Engineer: The target is a sensory box sensor histidine kinase/response regulator from Sagittula, possibly just one domain: MPDKRVLIVDDNADLARLMAEICRVLGHDALVAQDLNSGLEALTAGPRVALTLVDVSLPGGRNGFDFVDQARAIQPDLVYALMSGLGSSAERPAHHEDTTVLQKPIPMDQLKAILGGLKKAP

The starting binder is a nanobody, numbered sequentially along its chain: QVQLQESGGGLVQAGGSLRLTCALSERLSYGARLGWFRQPPGKEREFVASLSESGGRTHYTDSVKGRFTISRDNAENTLYLQMNSLKTEDTAVYYCAAGFLFRPDSEEAYHYWGQGTQVTVSS

Structure prediction before any mutation:
């Protein structure tokens, strides 16, 4: 059975819990991590994570771009999107100039489309 | 919910050109990616080309590099695929697609799909 687990990495605990609740209402298991290290631990600690949504701004001077660089070393086929209040205007490292950054709050129809894609199989 | 509709397919001789058009029913939010896929007869659907919503980065499968150009018109909310120097192996149903995830050459990154338009290249 494909793993439909979603990982949300965001230091805003209330927003992360809300996003996780929405994922669960839409039929997906969801985990929340509040910093880079706990996010990386979640990738390795349990059932396979099918999608990672990670905030660009993380605690301790860390950021979501650094998170996905490290996460891809763990899971090379990682499916992910970055999130920011600035959306595509978020400042980013040069090697991430074309990386997708979604605008927070992520619209419900957009989240439904993203989650629906995880279930599609011929 | 955004809807996509392809047009511009048809029969063309090898060496010829076609331009495919994809009309989007509404403008996508920032961070979206637009792409073209194709399904040759009896084969799985495969990636052709993609363009970020900002229009800054393009990606092409190796077999079409130098021959196909992906582009867009933001004012008309339209995606294009200019196909030059067509070969019989380019025969396929072509699909436009839109999505929000990072993998630009993977179908799982795309969440909205058109119905497809047939391109047939005869020798």
């Amino acid at each position: 059975m494909p793993d439909k687990r979603v990982l949300i990495v965001d230091d805003n605990a209330d927003l992360a819990r809300l996003m996780a609740e929405i994922c669960r209402v839409l039929g997906h298991d969801a985990l929340v991590a509040q910093d880079l290290n706990s996010g990386l631990e979640a990738l390795t600690a349990g059932p396979r994570v099918a999608l990672t949504l990670v905030d660009v701004s993380l605690p301790g001077g860390r950021n979501g771009f650094d998170f996905v660089d490290q996460a891809r070393a763990i899971q090379p086929d990682l499916v992910y999107a970055l999130m920011s209040g600035l959306g595509s205007s978020a400042e980013r490292p040069a090697h991430h100039e074309d990386t997708t950054v979604l605008q927070k709050p992520i619209p419900m129809d957009q989240l439904k489309a993203i989650l629906g894609g995880l279930k599609k199989a011929p | 919910q955004v809807q996509l509709q392809e047009s511009g397919g048809g029969l063309v001789q090898a060496g010829g050109s076609l331009r495919l058009t994809c009309a989007l029913s509404e403008r996508l939010s920032y961070g979206a990616r637009l792409g073209w896929f194709r399904q040759p007869p009896g084969k799985e659907r495969e990636f052709v080309a993609s363009l970020s919503e900002s229009g800054g980065r393009t990606h092409y499968t190796d077999s079409v590099k130098g021959r196909f150009t992906i582009s867009r018109d933001n004012a008309e909310n339209t995606l294009y695929l200019q196909m030059n120097s067509l070969k019989t192996e380019d025969t396929a149903v072509y699909y436009c697609a839109a999505g929000f995830l990072f993998r630009p050459d993977s179908e799982e990154a795309y969440h909205y799909w058109g119905q497809g338009t047939q391109v047939t290249v005869s020798s």

Where does it sit?

Analyst: Its CDR3 loop lies across target strand residues Leu51 and Tyr80 and helix residues Ala113 and Ile114. CDR1 and CDR2 reach the target's loops around Ser88 and Asp98. All structures and outcomes here are computed predictions about the interface, not measurements.

Engineer: Is the first trial, F100Y, F102Y and H111D, bad news for binding?

Analyst: Yes, predicted binding suffers. These CDR3 positions originally contact the target's Tyr80 and its hydrophobic patch around Ile114. Added polarity may suit that patch poorly, but the variant has no reliable pose to check.

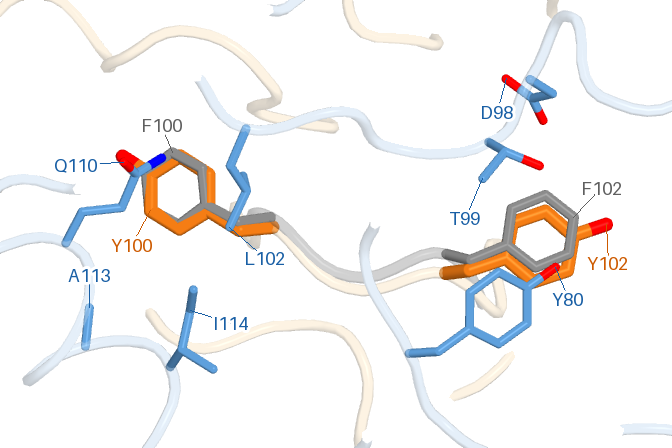
F100Y and F102Y near target Tyr80 and Ile114, with old side chains gray, new ones orange and target residues blue. Here and below, any dashes link polar atoms that lie close in one sampled model; the text follows the consensus of the predictions, so the two can differ.

Engineer: Would Y30S, R57H and F100T be preferred over the running best?

Analyst: No, the starting design is predicted to bind better. The edits replace the partners of target Ser88, Asp98 and Ile114, including a salt-bridging arginine. The new pose is too uncertain to assign blame.

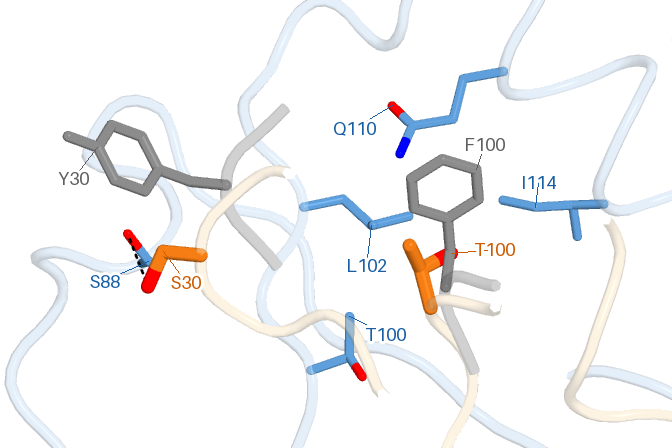
F100T and Y30S near target Ile114 and Ser88.

Engineer: Do F100L, F102Y and E108L disrupt association?

Analyst: No, they promote it in the prediction and become the running best. Binder Leu100 keeps the phenylalanine's contacts. Binder Tyr102 retains the backbone hydrogen bond to target Tyr80 and adds a hydrogen bond to target Asp98. Binder Leu108 nestles against target Val79 and Ala121, a nonpolar surface the glutamate hardly reached. Together, these gains seem to outweigh lost CDR1 contacts.

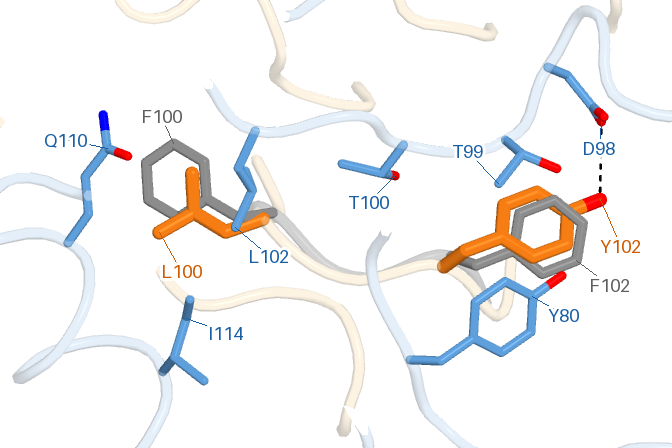
F102Y and F100L beside target Tyr80, Asp98 and Ile114.

Engineer: True or false: R57N with Y102F would outperform the running best.

Analyst: False, it is predicted to underperform. In CDR2, asparagine loses the arginine's salt bridge to target Glu97. Phenylalanine lacks the hydroxyl for bonding to target Asp98, and binder Arg33 loses its hydrogen bond to that residue's backbone. The acidic loop appears less well held.

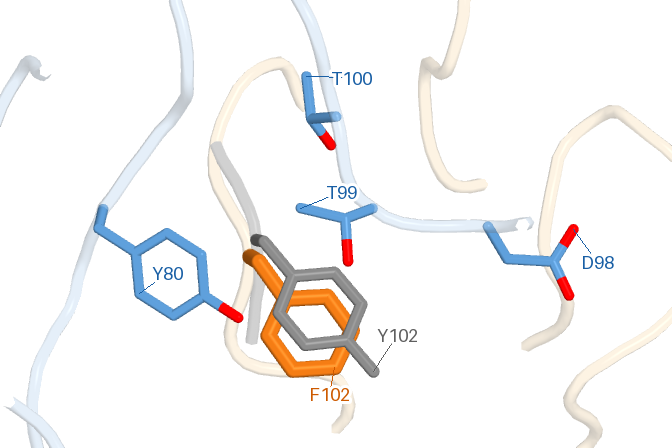
Y102F beside target Tyr80 and Asp98.

Engineer: With G56S, L101N and Y112I, is binding tighter or looser?

Analyst: Far looser, as modelled, and the pose shifts. Binder Leu101 filled a hydrophobic patch of target Leu51, Val79, Tyr80 and Ile114; asparagine turns instead to target Asp98 and Thr100. Binder Ile112 loses target Ala113, while binder Ser56 only grazes the surface. Abandoning the patch is a plausible cause.

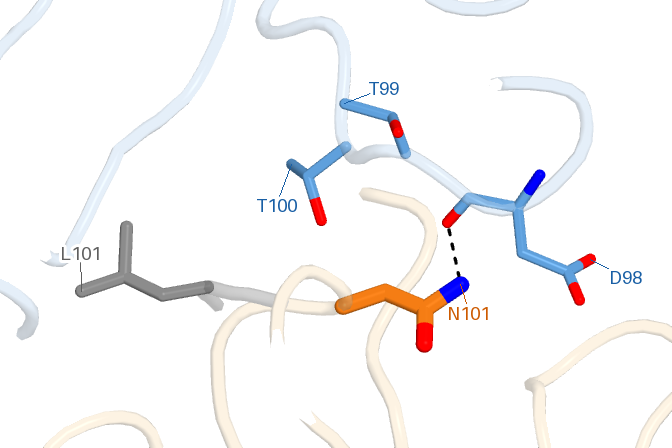
L101N near target Asp98 and Thr100, with the old binder laid onto the new pose.

Engineer: Are R57D and H111L bad news?

Analyst: Yes, predicted binding suffers greatly. Binder Leu111 keeps the histidine's partners, but binder Asp57 brings negative charge toward target Glu97 and Asp98. Repulsion could explain why the pose moves and binder Arg33 loses its bonds to target Asp98.

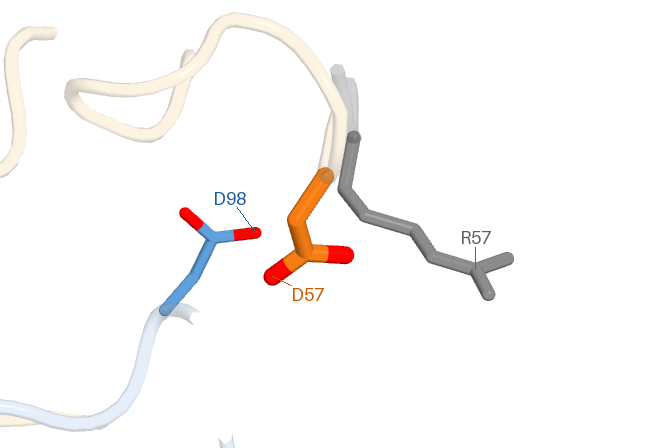
R57D near target Asp98, with the old binder laid onto the new pose.

Engineer: Would Y102F with R103I be preferred?

Analyst: No, the running best is predicted to bind far better. The tyrosine's hydrogen bond to target Asp98 goes, as does binder Arg33's to its backbone. Binder position 103 trades a hydrogen bond with target Asp77's backbone for contact with target Val79, which apparently fails to compensate.

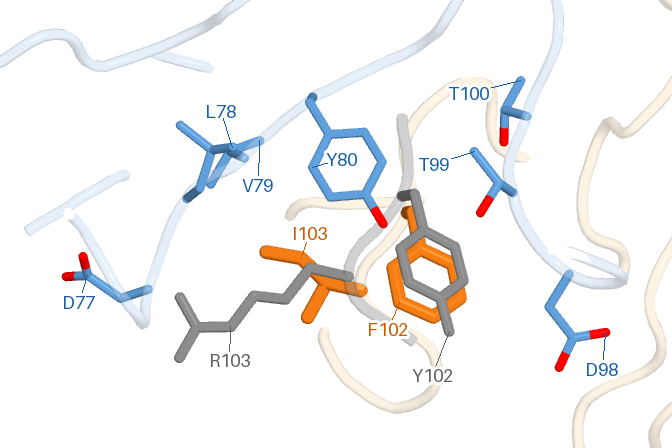
Y102F and R103I among target Asp77, Val79, Tyr80 and Asp98.

Engineer: Do S54G, L100F and S106T disrupt association?

Analyst: Yes, in the prediction. Binder positions 54 and 106 have little or no target contact either way, and phenylalanine meets the same residues as leucine. Its bulk may nudge the neighbours: binder Leu101 loses target Tyr80, and binder Tyr102 loses its hydrogen bond to target Asp98.

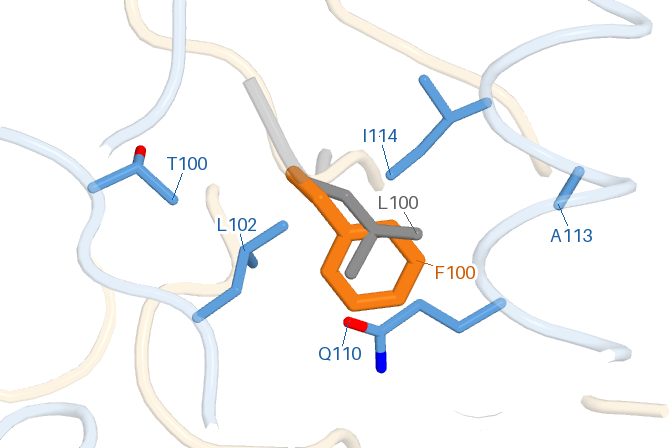
L100F against target Leu102, Gln110 and Ile114.

Engineer: True or false: L28I, R57V and Y102I would outperform the running best.

Analyst: False, they are predicted to fall far short. Binder position 28 stays off the target, and valine gives up the salt bridge to target Glu97. Binder Ile102 keeps the backbone bond to target Tyr80 but loses target Asp98, perhaps for want of tyrosine's reach and hydroxyl.

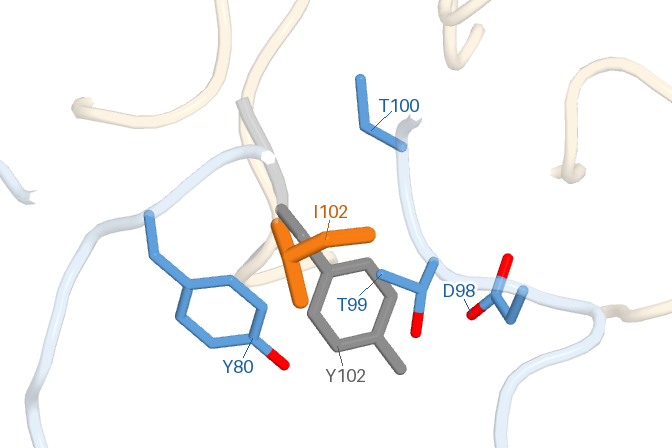
Y102I beside target Tyr80, Asp98 and Thr100.

Engineer: Do G31E, L101I and L108I make binding tighter or looser?

Analyst: Looser, by prediction. Binder Glu31 loses even the glycine's faint contacts. Binder Ile101 keeps the leucine's partners, but binder Ile108 loses target Val79, suggesting that side-chain shape matters alongside hydrophobicity.

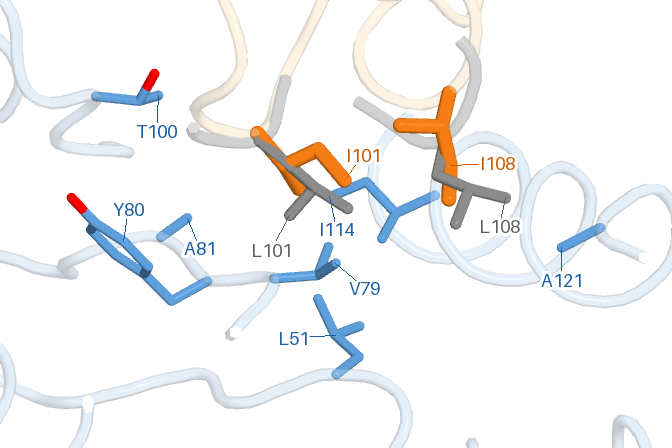
L101I and L108I near target Leu51, Val79, Ile114 and Ala121.

Engineer: Are E53Q, L100I and Y102W bad news?

Analyst: Yes, predicted binding drops sharply. Binder Glu53 only brushed target Ser88, whereas the other edits reshape central contacts with target Ile114 and Tyr80. Tryptophan could be too bulky, but without a dependable pose that remains a guess.

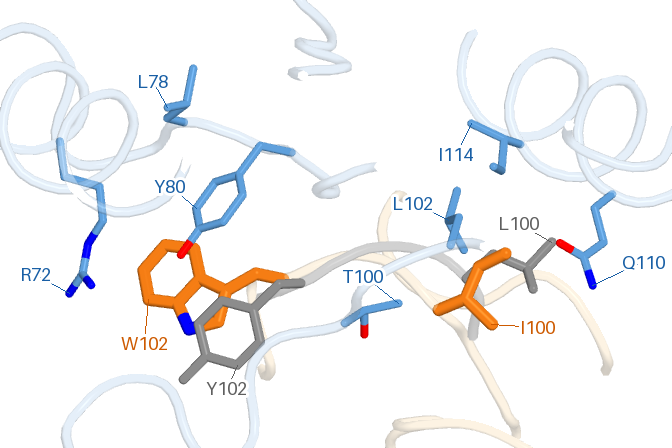
Y102W and L100I near target Tyr80 and Ile114.

Engineer: Would R57V with R103G be preferred?

Analyst: Yes, it is predicted to bind better and becomes the running best. Binder Val57 rests against target Asp98, and binder Leu108 gains target Leu118. Yet the salt bridge to target Glu97, the contact with target Asp77 and the tyrosine's hydrogen bond to target Asp98 all disappear, so contacts explain the gain poorly. Glycine may let CDR3 settle differently.

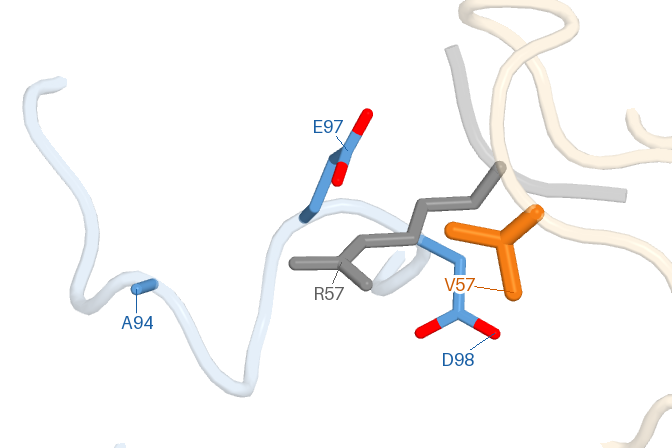
R57V beside target Glu97 and Asp98.

Engineer: Do R33V, L100F and Y102F disrupt association?

Analyst: Yes, severely in the prediction. In CDR1, valine loses Arg33's salt bridge and hydrogen bond to target Asp98, and binder Phe102 also loses touch with it. Binder position 100 keeps its partners, so releasing that aspartate is the likelier cause.

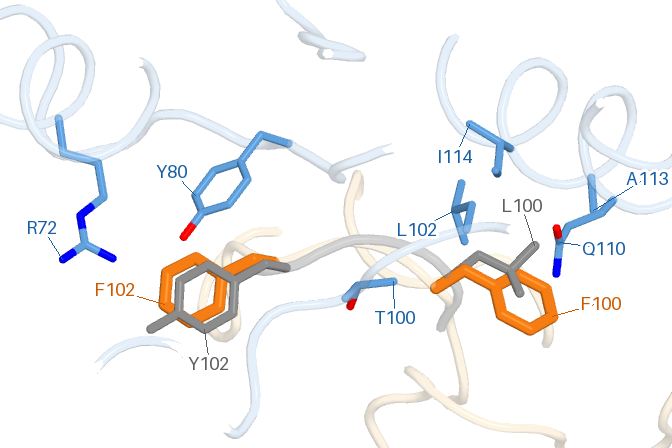
Y102F and L100F near target Tyr80, Gln110 and Ile114.

Engineer: True or false: Y30S, G31S and D105G would outperform the running best.

Analyst: True, as predicted, and they are carried forward. Binder Ser30 hydrogen-bonds to target Ser88, where the tyrosine had no lasting contact. Binder Ser31 sits against target Thr100 with a backbone hydrogen bond the glycine lacked. Small polar residues seem to suit these loops, though binder position 105, off the target throughout, could contribute indirectly.

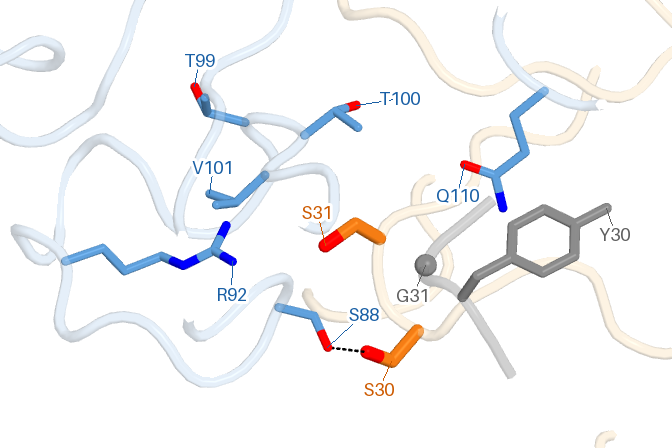
G31S and Y30S beside target Thr100 and Ser88.

Engineer: With L108V and A109M, is binding tighter or looser?

Analyst: Looser, as computed. Binder Leu108 spanned target Val79, Leu118 and Ala121; valine, probably too short, only skims target Val79. Binder Met109 finds no stable partner, and CDR1 loses contacts despite gains at binder Glu53.

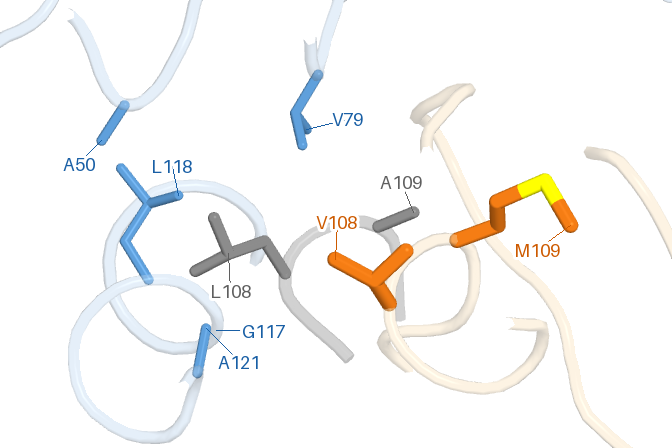
L108V and A109M near target Val79, Leu118 and Ala121.

Engineer: Are S29D, G55S and E107A bad news?

Analyst: No, the prediction is about neutral, and the running best stays. Binder Asp29 gains a hydrogen bond to target Gln110, while the other edits make only glancing contact. Lost packing at binder Ser31 and Ser52 may offset the gain.

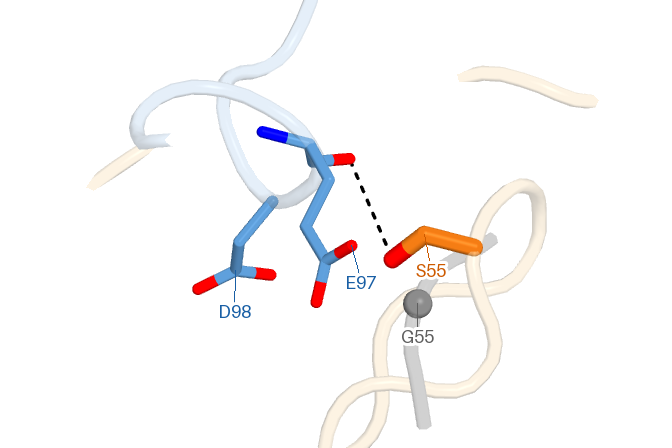
G55S near target Glu97 and Asp98.

Engineer: Which design is best overall?

Analyst: The one carrying Y30S, G31S, R57V, F100L, F102Y, R103G, D105G and E108L. Its predicted binding is far better than the start's, with moderate confidence in the interface: QVQLQESGGGLVQAGGSLRLTCALSERLSSSARLGWFRQPPGKEREFVASLSESGGVTHYTDSVKGRFTISRDNAENTLYLQMNSLKTEDTAVYYCAAGLLYGPGSELAYHYWGQGTQVTVSS

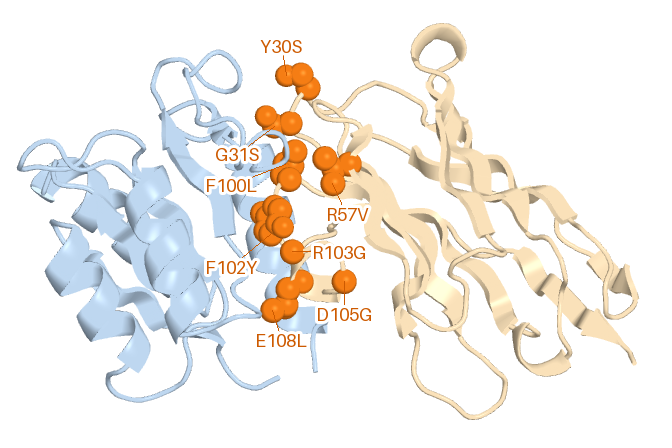
The final complex, target pale blue and binder pale orange, with changed side chains as orange spheres.

Engineer: What does this target want from a binder?

Analyst: The edits came in groups, so individual preferences are inferences. The predictions favor leucines at binder positions 100, 101 and 108, covering the target's hydrophobic surface around Leu51, Val79, Ile114 and Leu118, with binder His111 and Tyr112 against target Ala113. They favor tyrosine at binder position 102, pairing backbones with target Tyr80 while reaching target Asp98, and binder Arg33 salt-bridging that aspartate. Serines at binder positions 30 and 31 suit target Ser88 and Thr100, and neither binder position 57 nor 103 needs arginine.

They disfavor negative charge at binder position 57, replacing binder Arg33 or Tyr102, and polar or beta-branched substitutes for the three leucines.